# An antibody Fv against a Blautia anti-sigma factor antagonist

Picture a largely helical surface, edged by loops and a short stretch of strand, where a lysine stands beside a hydrophobic patch. That was the part of our target, an anti-sigma factor antagonist from Blautia, that the antibody covered.

Target: MCLSIFKHILSGREKMSLKIEKKNEGTKDTVFLTGRLDTTTASELDTFAEKELINTQELVLDFTGLEYISSAGLRVILKMQKLMNVKGTMKLIHVSDIIQDVFDITGFADILSIE

Starting design: VH: QVQLVQSGAEVKKPGSSVKVSCKASGYRFVLYETSWVRQAPGQGLEYLGYIWPIIDDINYNEKFKGRVTITADKSTSTAYMELSSLRSEDTAVYYCARDKIKNGDDSGLDVWGQGTMVTVSS VL: DVVMTQSPLSLPVTLGQPASISCRSSQSLLTGNGNNLLNWFQQRPGQSPRRLIYKGSNRDSGVPDRFSGSGSGTDFTLKISRVEAEDVGVYYCMQYKQYPYTFGQGTKLEIK

Backbone model:
């Protein structure tokens, strides 16, 4: 496959993105992740956690719409878990079988609370 | 069996540096934090910092401002603490200890190494 | 830094009698999930610290049931119901809610 065909394929597709939505219920925040948590989007979640979750004591990450997670995304999730250990709790819900397998292989299932 | 085994005692001159090792066995080293704590003779416990190897998350107590370096070798399951510009006040036993990072069940320094005596004298 | 204050700093006790050690933090150690991020350690002469109690009140595996932890928020207590000869040493509380982790000054328990 020549480079020009590869560039055309990439430019002709919509950029895969991450959509982050929050539902606040007092000190509980539910964060809905839709799309891809990868090298290009991981910083968006990291920034969101720094800005929007300052006062959160109970954090629920809803993975219903999350299609993919890379090593960069995994690092942000683990960073968030560590921050939540001193604030309260964090749990992950609606984790797909594919993403669960990633957590199992990496050993992250030993750190994270996954329902 | 979970175990942390540290390097042997050291005698150092002021202005030099020391590097203490801490070899972990019996658990998945990269998934836990390894913290460093020191104790001067007859004194209490003082926290130096930690490394969490799985994400290379490192933090230092600001009191040691630029003198402490904490590293890890994942392939040998070994953490290291290096203290530079040594002073007589740095004479202490240096401990490594592990910390489980798990949601709602964080244990806080549950297993300790045997300690490494570092003596700083001219 | 969170300041941890222990009392007493020296605790002579008659064998078989109870002992009680107080620890106060300058900030609440209680998380939003109701956990107290406070541990108790025992350091016997010449040994490394050993964790006795985690999260304020949970006894570690292999720790005799004569040891108990209580309290919440800023005020915590370690109790030994009947002191034995092997209990001689220094006891430390530690908070781990905030970095750097900080310890109380230590309470030296000795047999009189």
């Amino acid at each position: 496959m020549c480079l020009s065909i590869f560039k055309h394929i990439l430019s002709g597709r919509e950029k895969m993105s991450l959509k982050i939505e929050k539902k606040n219920e007092g000190t509980k925040d539910t964060v809905f992740l839709t799309g891809r948590l990868d090298t290009t989007t991981a910083s968006e979640l990291d920034t969101f956690a720094e800005k929007e979750l300052i006062n959160t004591q109970e954090l629920v990450l809803d993975f219903t719409g999350l299609e993919y997670i890379s090593s960069a995304g995994l690092r942000v999730i683990l960073k968030m878990q560590k921050l939540m250990n001193v604030k309260g709790t964090m749990k992950l819900i609606h984790v797909s079988d594919i993403i669960q397998d990633v957590f199992d292989i990496t050993g992250f299932a030993d750190i994270l609370s996954i329902e | 069996q979970v175990q942390l085994v540290q390097s042997g005692a050291e005698v150092k001159k002021p202005g030099s540096s020391v590097k203490v090792s801490c070899k972990a066995s019996g658990y998945r080293f990269v998934l836990y934090e390894t913290s460093w704590v020191r104790q001067a003779p007859g004194q209490g416990l003082e926290y130096l910092g930690y490394i969490w190897p799985i994400i290379d998350d490192i933090n230092y107590n600001e009191k040691f401002k630029g003198r402490v370096t904490i590293t890890a070798d994942k392939s040998t399951s070994t953490a290291y603490m290096e203290l530079s510009s040594l002073r007589s006040e740095d004479t202490a036993v240096y401990y490594c200890a592990r910390d489980k990072i798990k949601n709602g069940d964080d244990s806080g320094l549950d297993v300790w190494g045997q300690g490494t005596m570092v003596t700083v004298s001219s | 830094d969170v300041v941890m204050t222990q009392s007493p700093l020296s605790l002579p006790v008659t064998l078989g009698q109870p002992a009680s050690i107080s620890c106060r933090s300058s900030q609440s150690l209680l998380t939003g999930n109701g956990n107290n991020l406070l541990n108790w350690f025992q350091q016997r002469p010449g040994q490394s610290p050993r964790r006795l109690i985690y999260k304020g009140s949970n006894r570690d595996s292999g720790v005799p049931d004569r040891f108990s932890g209580s309290g919440s928020g800023t005020d915590f207590t370690l109790k030994i119901s009947r002191v034995e000869a092997e209990d001689v040493g220094v006891y430390y509380c530690m908070q781990y809610k905030q970095y750097p982790y900080t310890f109380g000054q230590g309470t030296k328990l000795e047999i009189k």

Numbering runs sequentially along each chain. Antibody residues carry VH or VL, and unlabelled ones are the target's.

At the outset, VH Glu33, VH Asp57 and VH Tyr50 surrounded Lys82, while CDR-H2 lay across Leu78. Each step was compared with the incumbent, the best design so far. All structures and binding outcomes here were predicted by computer, not measured.

## Step 1: VH p.Leu31Phe + VH p.Asp106Ser + VL p.Lys97Glu

VH Leu31 rested on Gly107 and Ile111, while VH Asp106 grazed Asn85 and VL Lys97 grazed Val86. With all three replaced, predicted binding was reduced. The variant could not be placed reliably, so the cause stayed open.

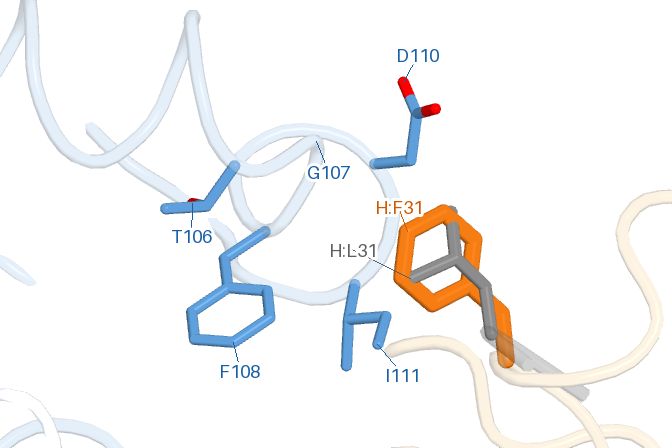
VH p.Leu31Phe near Gly107 and Ile111, with the old side chain gray, the new one orange and target residues blue. The close-ups each come from a single predicted structure, whose polar contacts are dashed; the text counts only contacts that most of the models share.

## Step 2: VH p.Asn103Ser

In CDR-H3, VH Asn103 hydrogen-bonded to Gln81 and the backbones of Met90 and Ile111. Serine was predicted to be neutral and was not kept. New backbone hydrogen bonds from VH Ser103 and VH Ile101 to Asn85 perhaps offset those lost.

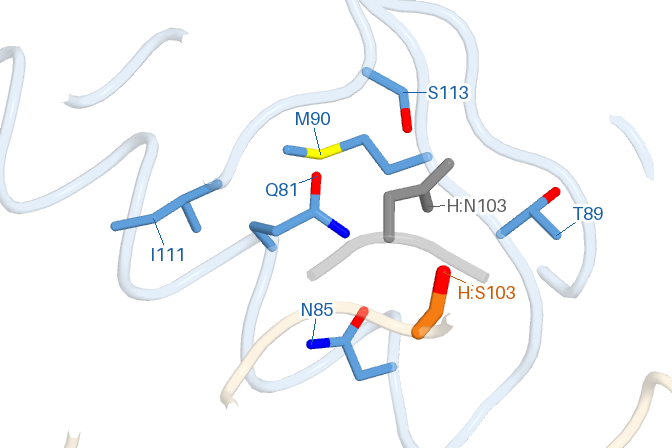
VH p.Asn103Ser with Gln81, Asn85 and Met90.

## Step 3: VL p.Leu37Tyr

VL Leu37, in CDR-L1, only brushed Asn85 and Val86. The tyrosine variant was predicted to bind more weakly. It hydrogen-bonded to the Asn85 backbone, while VH Asn103 traded its bonds to Gln81 and Met90 for one to Ser113. The ring may have shifted the fit, though these contacts alone did not explain the loss.

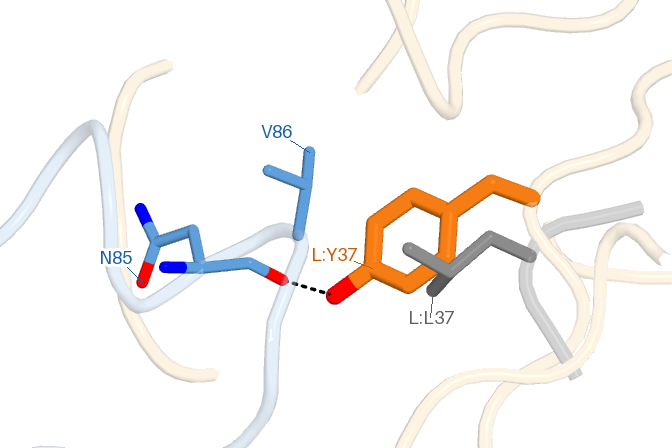
VL p.Leu37Tyr beside Asn85 and Val86.

## Step 4: VH p.Ile54Trp + VL p.Tyr99Trp

VH Ile54, in CDR-H2, sat against Leu78 and Phe108, and VL Tyr99, in CDR-L3, against Lys82. Tryptophan at both was predicted to be deleterious. No dependable pose emerged; excess bulk at either site was a possible cause.

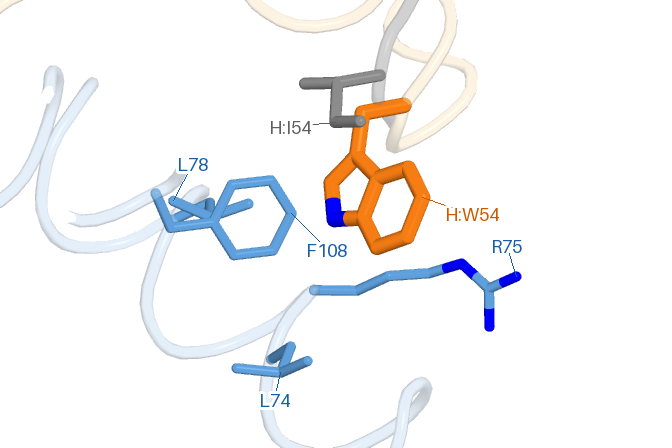
VH p.Ile54Trp near Leu78 and Phe108.

## Step 5: VH p.Ile101Tyr + VL p.Leu37Tyr

VH Ile101 skimmed Asn85 and Ile111, and VL Leu37 skimmed Asn85 and Val86. Two tyrosines here reduced predicted binding and left the geometry uncertain. The VL mutation had already hurt alone, so we could not blame its partner.

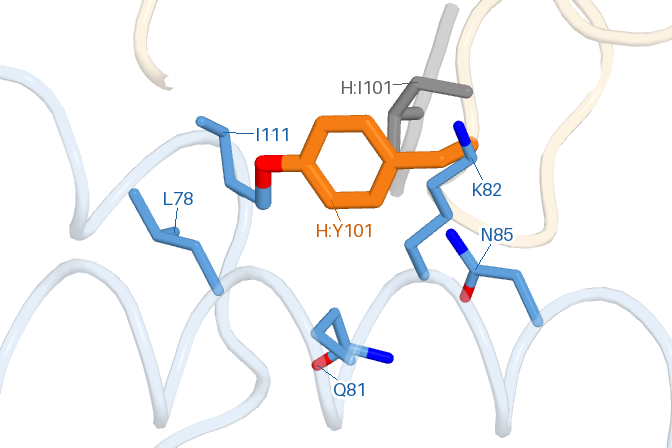
VH p.Ile101Tyr with Lys82, Asn85 and Ile111.

## Step 6: VH p.Ile101Val + VL p.Lys97Arg

VH Ile101 scarcely reached Asn85 and Ile111, and VL Lys97 was similarly marginal at Val86. Predicted binding was essentially unchanged, and the incumbent stayed. Valine met Lys82 and arginine met Val86, possibly balancing the hydrogen bonds that VH Asn103 lost.

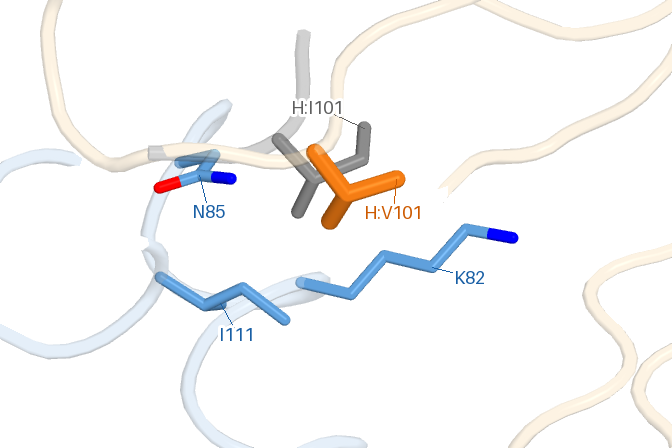
VH p.Ile101Val with Lys82, Asn85 and Ile111.

## Step 7: VH p.Ile54Tyr + VL p.Gly32Arg

Tyrosine replaced VH Ile54 on Leu78 and Phe108, and arginine replaced VL Gly32 at the fringe of Gln57, Lys87 and Gly88. Predicted binding was greatly reduced. There was no trustworthy structure, but either larger residue could have crowded the interface.

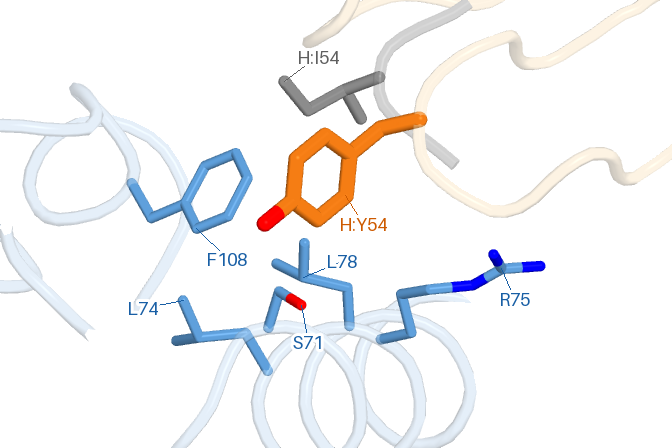
VH p.Ile54Tyr near Arg75, Leu78 and Phe108.

## Step 8: VH p.Ile54Trp + VH p.Ile55Gln

These neighbouring isoleucines shared Leu78, with VH Ile54 also touching Phe108 and VH Ile55 touching Arg75. The pair of mutations was predicted to be strongly deleterious, and the pose was unresolved. Every aromatic tried at VH 54 had accompanied a loss, suggesting limited room, although none was tested alone.

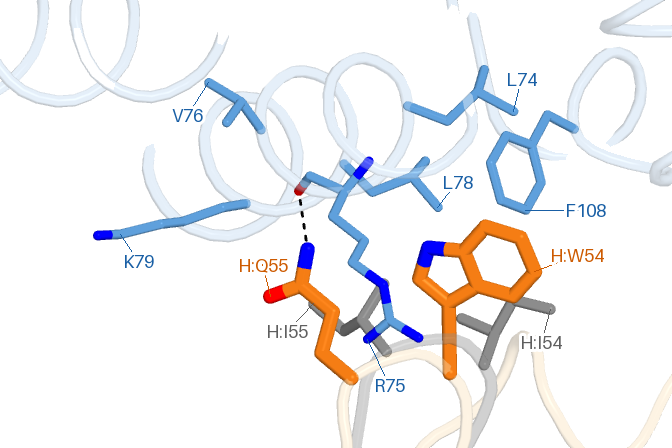
VH p.Ile54Trp + VH p.Ile55Gln with Arg75, Leu78 and Phe108.

## Step 9: VH p.Asp106Tyr

VH Asp106, in CDR-H3, made only glancing contact with Asn85. Tyrosine improved predicted binding, giving a new incumbent. Its ring lay against Asn85, and that broader surface apparently outweighed the loss of the VH Asn103 bonds to Gln81 and Met90.

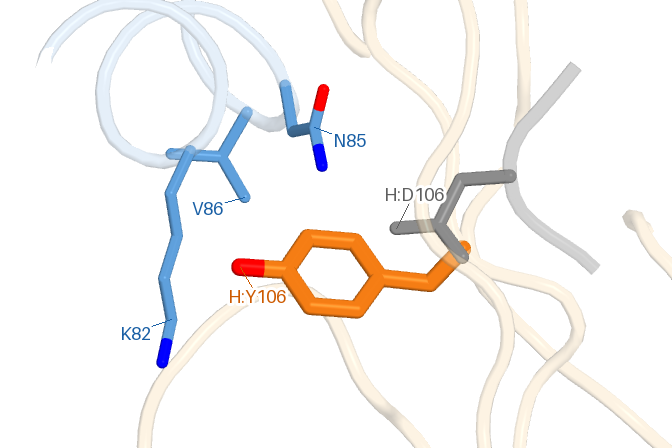
VH p.Asp106Tyr with Lys82, Asn85 and Val86.

## Step 10: VH p.Leu31Ser + VH p.Lys102Tyr + VH p.Asn103Tyr

VH Leu31 covered Gly107 and Ile111, VH Lys102 brushed Asp110 and Ile111, and VH Asn103 now only grazed Gln81 and Ile111 through Ser113. This variant was predicted to bind far more weakly. It had no reliable placement; lost hydrophobic contact or crowding in CDR-H3 could have contributed.

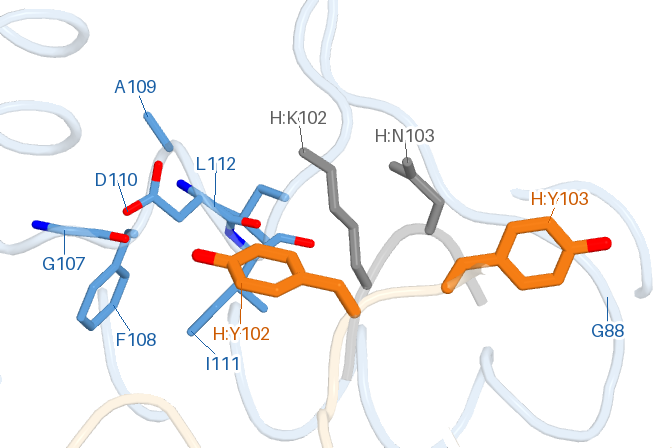
VH p.Lys102Tyr + VH p.Asn103Tyr, overlaid on the earlier design's pose, near Asp110, Ile111 and Leu112.

## Step 11: VH p.Tyr50Glu + VH p.Ile101Val + VL p.Asn33His

VH Tyr50 held Lys82 by packing and a hydrogen bond, and VH Ile101 skimmed Asn85 and Ile111. VL Asn33 bonded to the Gly88 backbone and touched Thr89. Together, the mutations reduced predicted binding. Glutamate formed a salt bridge with Lys82, which valine also touched, but histidine kept only Thr89, and CDR-L1 lost contacts with Val86 and Lys87. That loosening may have cost more than the salt bridge gained.

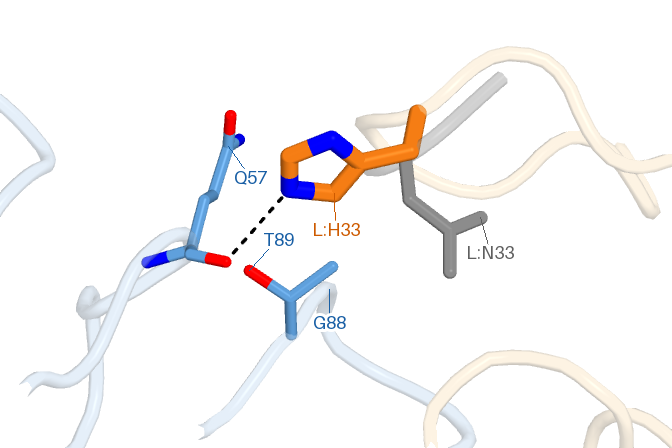
VL p.Asn33His with Gln57, Gly88 and Thr89.

## Step 12: VH p.Leu31Gln

Here VH Leu31, the CDR-H1 contact with Gly107 and Ile111, changed alone. Predicted binding was sharply reduced. Glutamine kept Gly107 but lost Ile111, VH Arg28 lost its bond to the Thr106 backbone, and CDR-L1 loosened at Lys87 and Gly88. A polar amide was probably a poor partner for hydrophobic Ile111.

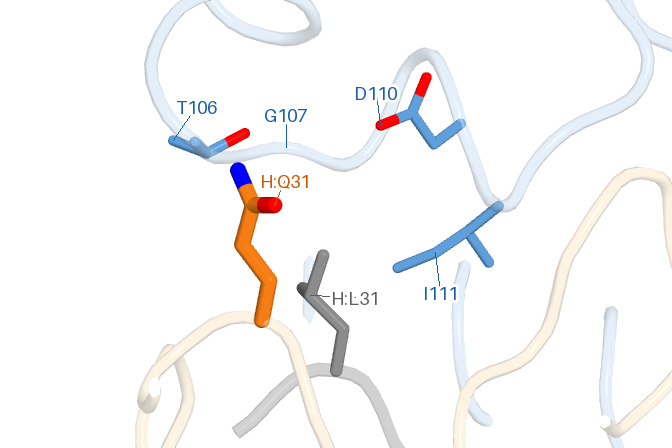
VH p.Leu31Gln near Thr106, Gly107 and Ile111.

## Step 13: VH p.Asn103Ser

Serine again replaced VH Asn103, which in this incumbent lightly touched Gln81 and Ile111 through Ser113. The mutation was predicted to be beneficial and was carried forward. Serine nestled against Ser113 and bonded backbone to backbone with Ile111. Why the difference from step 2? Probably, with VH Tyr106 present, asparagine had already lost its bonds to Gln81 and Met90, so shortening it cost little.

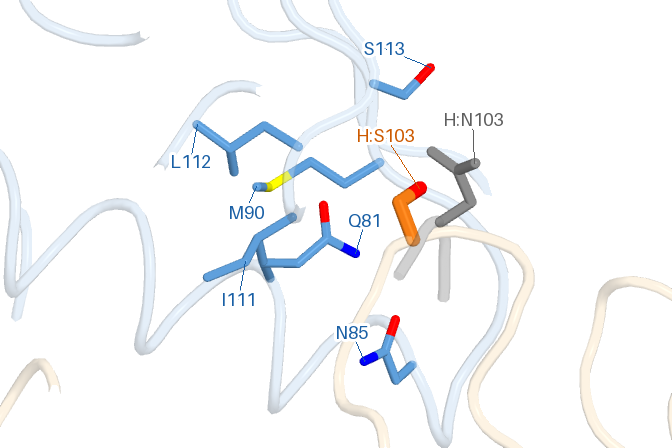
VH p.Asn103Ser with Gln81, Ile111 and Ser113.

## Step 14: VH p.Trp52Val + VH p.Ile101Ser + VL p.Lys97Ile

VH Trp52 spanned Leu78, Lys82 and Ile111. VH Ile101 now touched Lys82 and bonded through its backbone to Asn85, while VL Lys97 grazed Val86. The variant was predicted to bind much more weakly, with no credible pose. Losing the central indole was a plausible cause, but was not isolated.

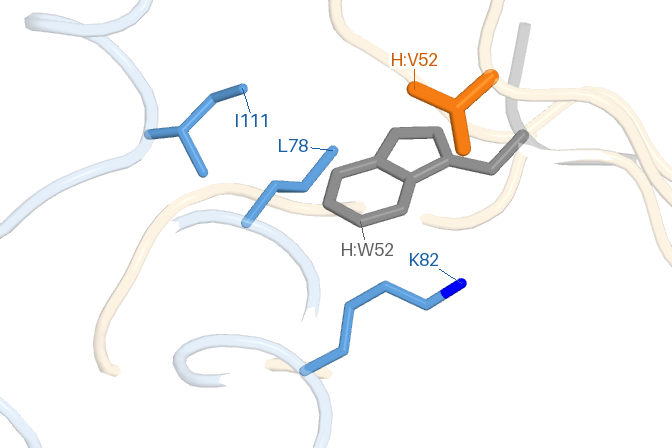
VH p.Trp52Val with Leu78, Lys82 and Ile111.

## Step 15: VH p.Glu33Asp + VH p.Asp99Gln

VH Glu33 formed a salt bridge with Lys82, whereas VH Asp99 had no consistent target contact. Predicted binding was improved, and both mutations were kept. The shorter acid retained the bridge, glutamine found no regular partner, and VL Tyr99 eased off Lys82. These contacts did not explain the gain.

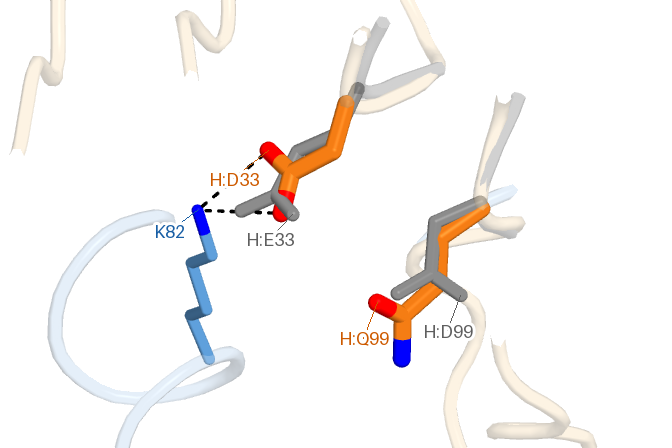
VH p.Glu33Asp + VH p.Asp99Gln with Lys82.

## Step 16: VH p.Ile54Val + VH p.Ile101Leu + VL p.Tyr99Gln

VH Ile54 lay on Leu78 and Phe108, and VH Ile101 on Lys82, which VL Tyr99 now hardly reached. The variant was predicted to bind more tightly and became the incumbent. Valine kept both contacts, leucine kept Lys82 and made a backbone hydrogen bond to Asn85, and glutamine had no lasting contact. VH Leu31 gained packing against Gly107 and Phe108, suggesting a closer fit, though no single mutation could be credited.

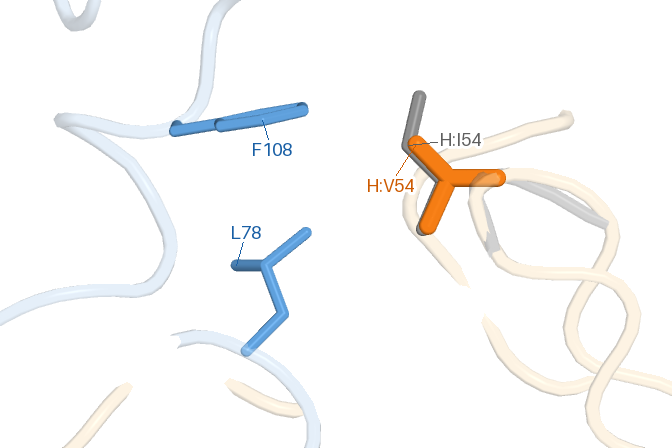
VH p.Ile54Val beside Leu78 and Phe108.

## What this target wanted

That incumbent was the best design overall, predicted to bind far more tightly than the start. It carried VH p.Glu33Asp + VH p.Ile54Val + VH p.Asp99Gln + VH p.Ile101Leu + VH p.Asn103Ser + VH p.Asp106Tyr + VL p.Tyr99Gln.

Final design: VH: QVQLVQSGAEVKKPGSSVKVSCKASGYRFVLYDTSWVRQAPGQGLEYLGYIWPVIDDINYNEKFKGRVTITADKSTSTAYMELSSLRSEDTAVYYCARQKLKSGDYSGLDVWGQGTMVTVSS VL: DVVMTQSPLSLPVTLGQPASISCRSSQSLLTGNGNNLLNWFQQRPGQSPRRLIYKGSNRDSGVPDRFSGSGSGTDFTLKISRVEAEDVGVYYCMQYKQQPYTFGQGTKLEIK

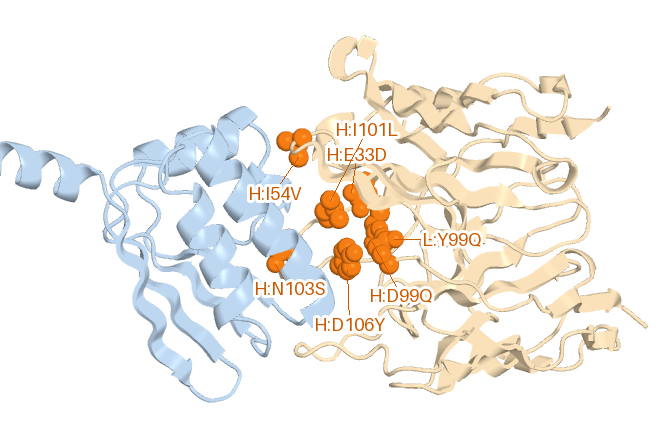
The final complex, target pale blue and binder pale orange, with side chains that differ from the start as orange spheres.

The predictions favored enclosing Lys82 with acids at VH 33 and VH 57, aromatics at VH 50 and VH 52, and an aliphatic residue at VH 101. Over Leu78, Phe108 and Ile111, they favored modest aliphatic side chains: leucine at VH 31, valine or isoleucine at VH 54, and isoleucine at VH 55. Tyrosine at VH 106 suited Asn85 and Val86 and, in its presence, serine suited VH 103. VL Gly32 and VL Asn33 held the backbone of Lys87 and Gly88.

The clearest things to avoid were glutamine at VH 31 and tyrosine at VL 37. With less certainty, because those mutations came in groups, the predictions also argued against aromatics at VH 54, removing the rings at VH 50 or VH 52, and disturbing the backbone contacts of CDR-L1.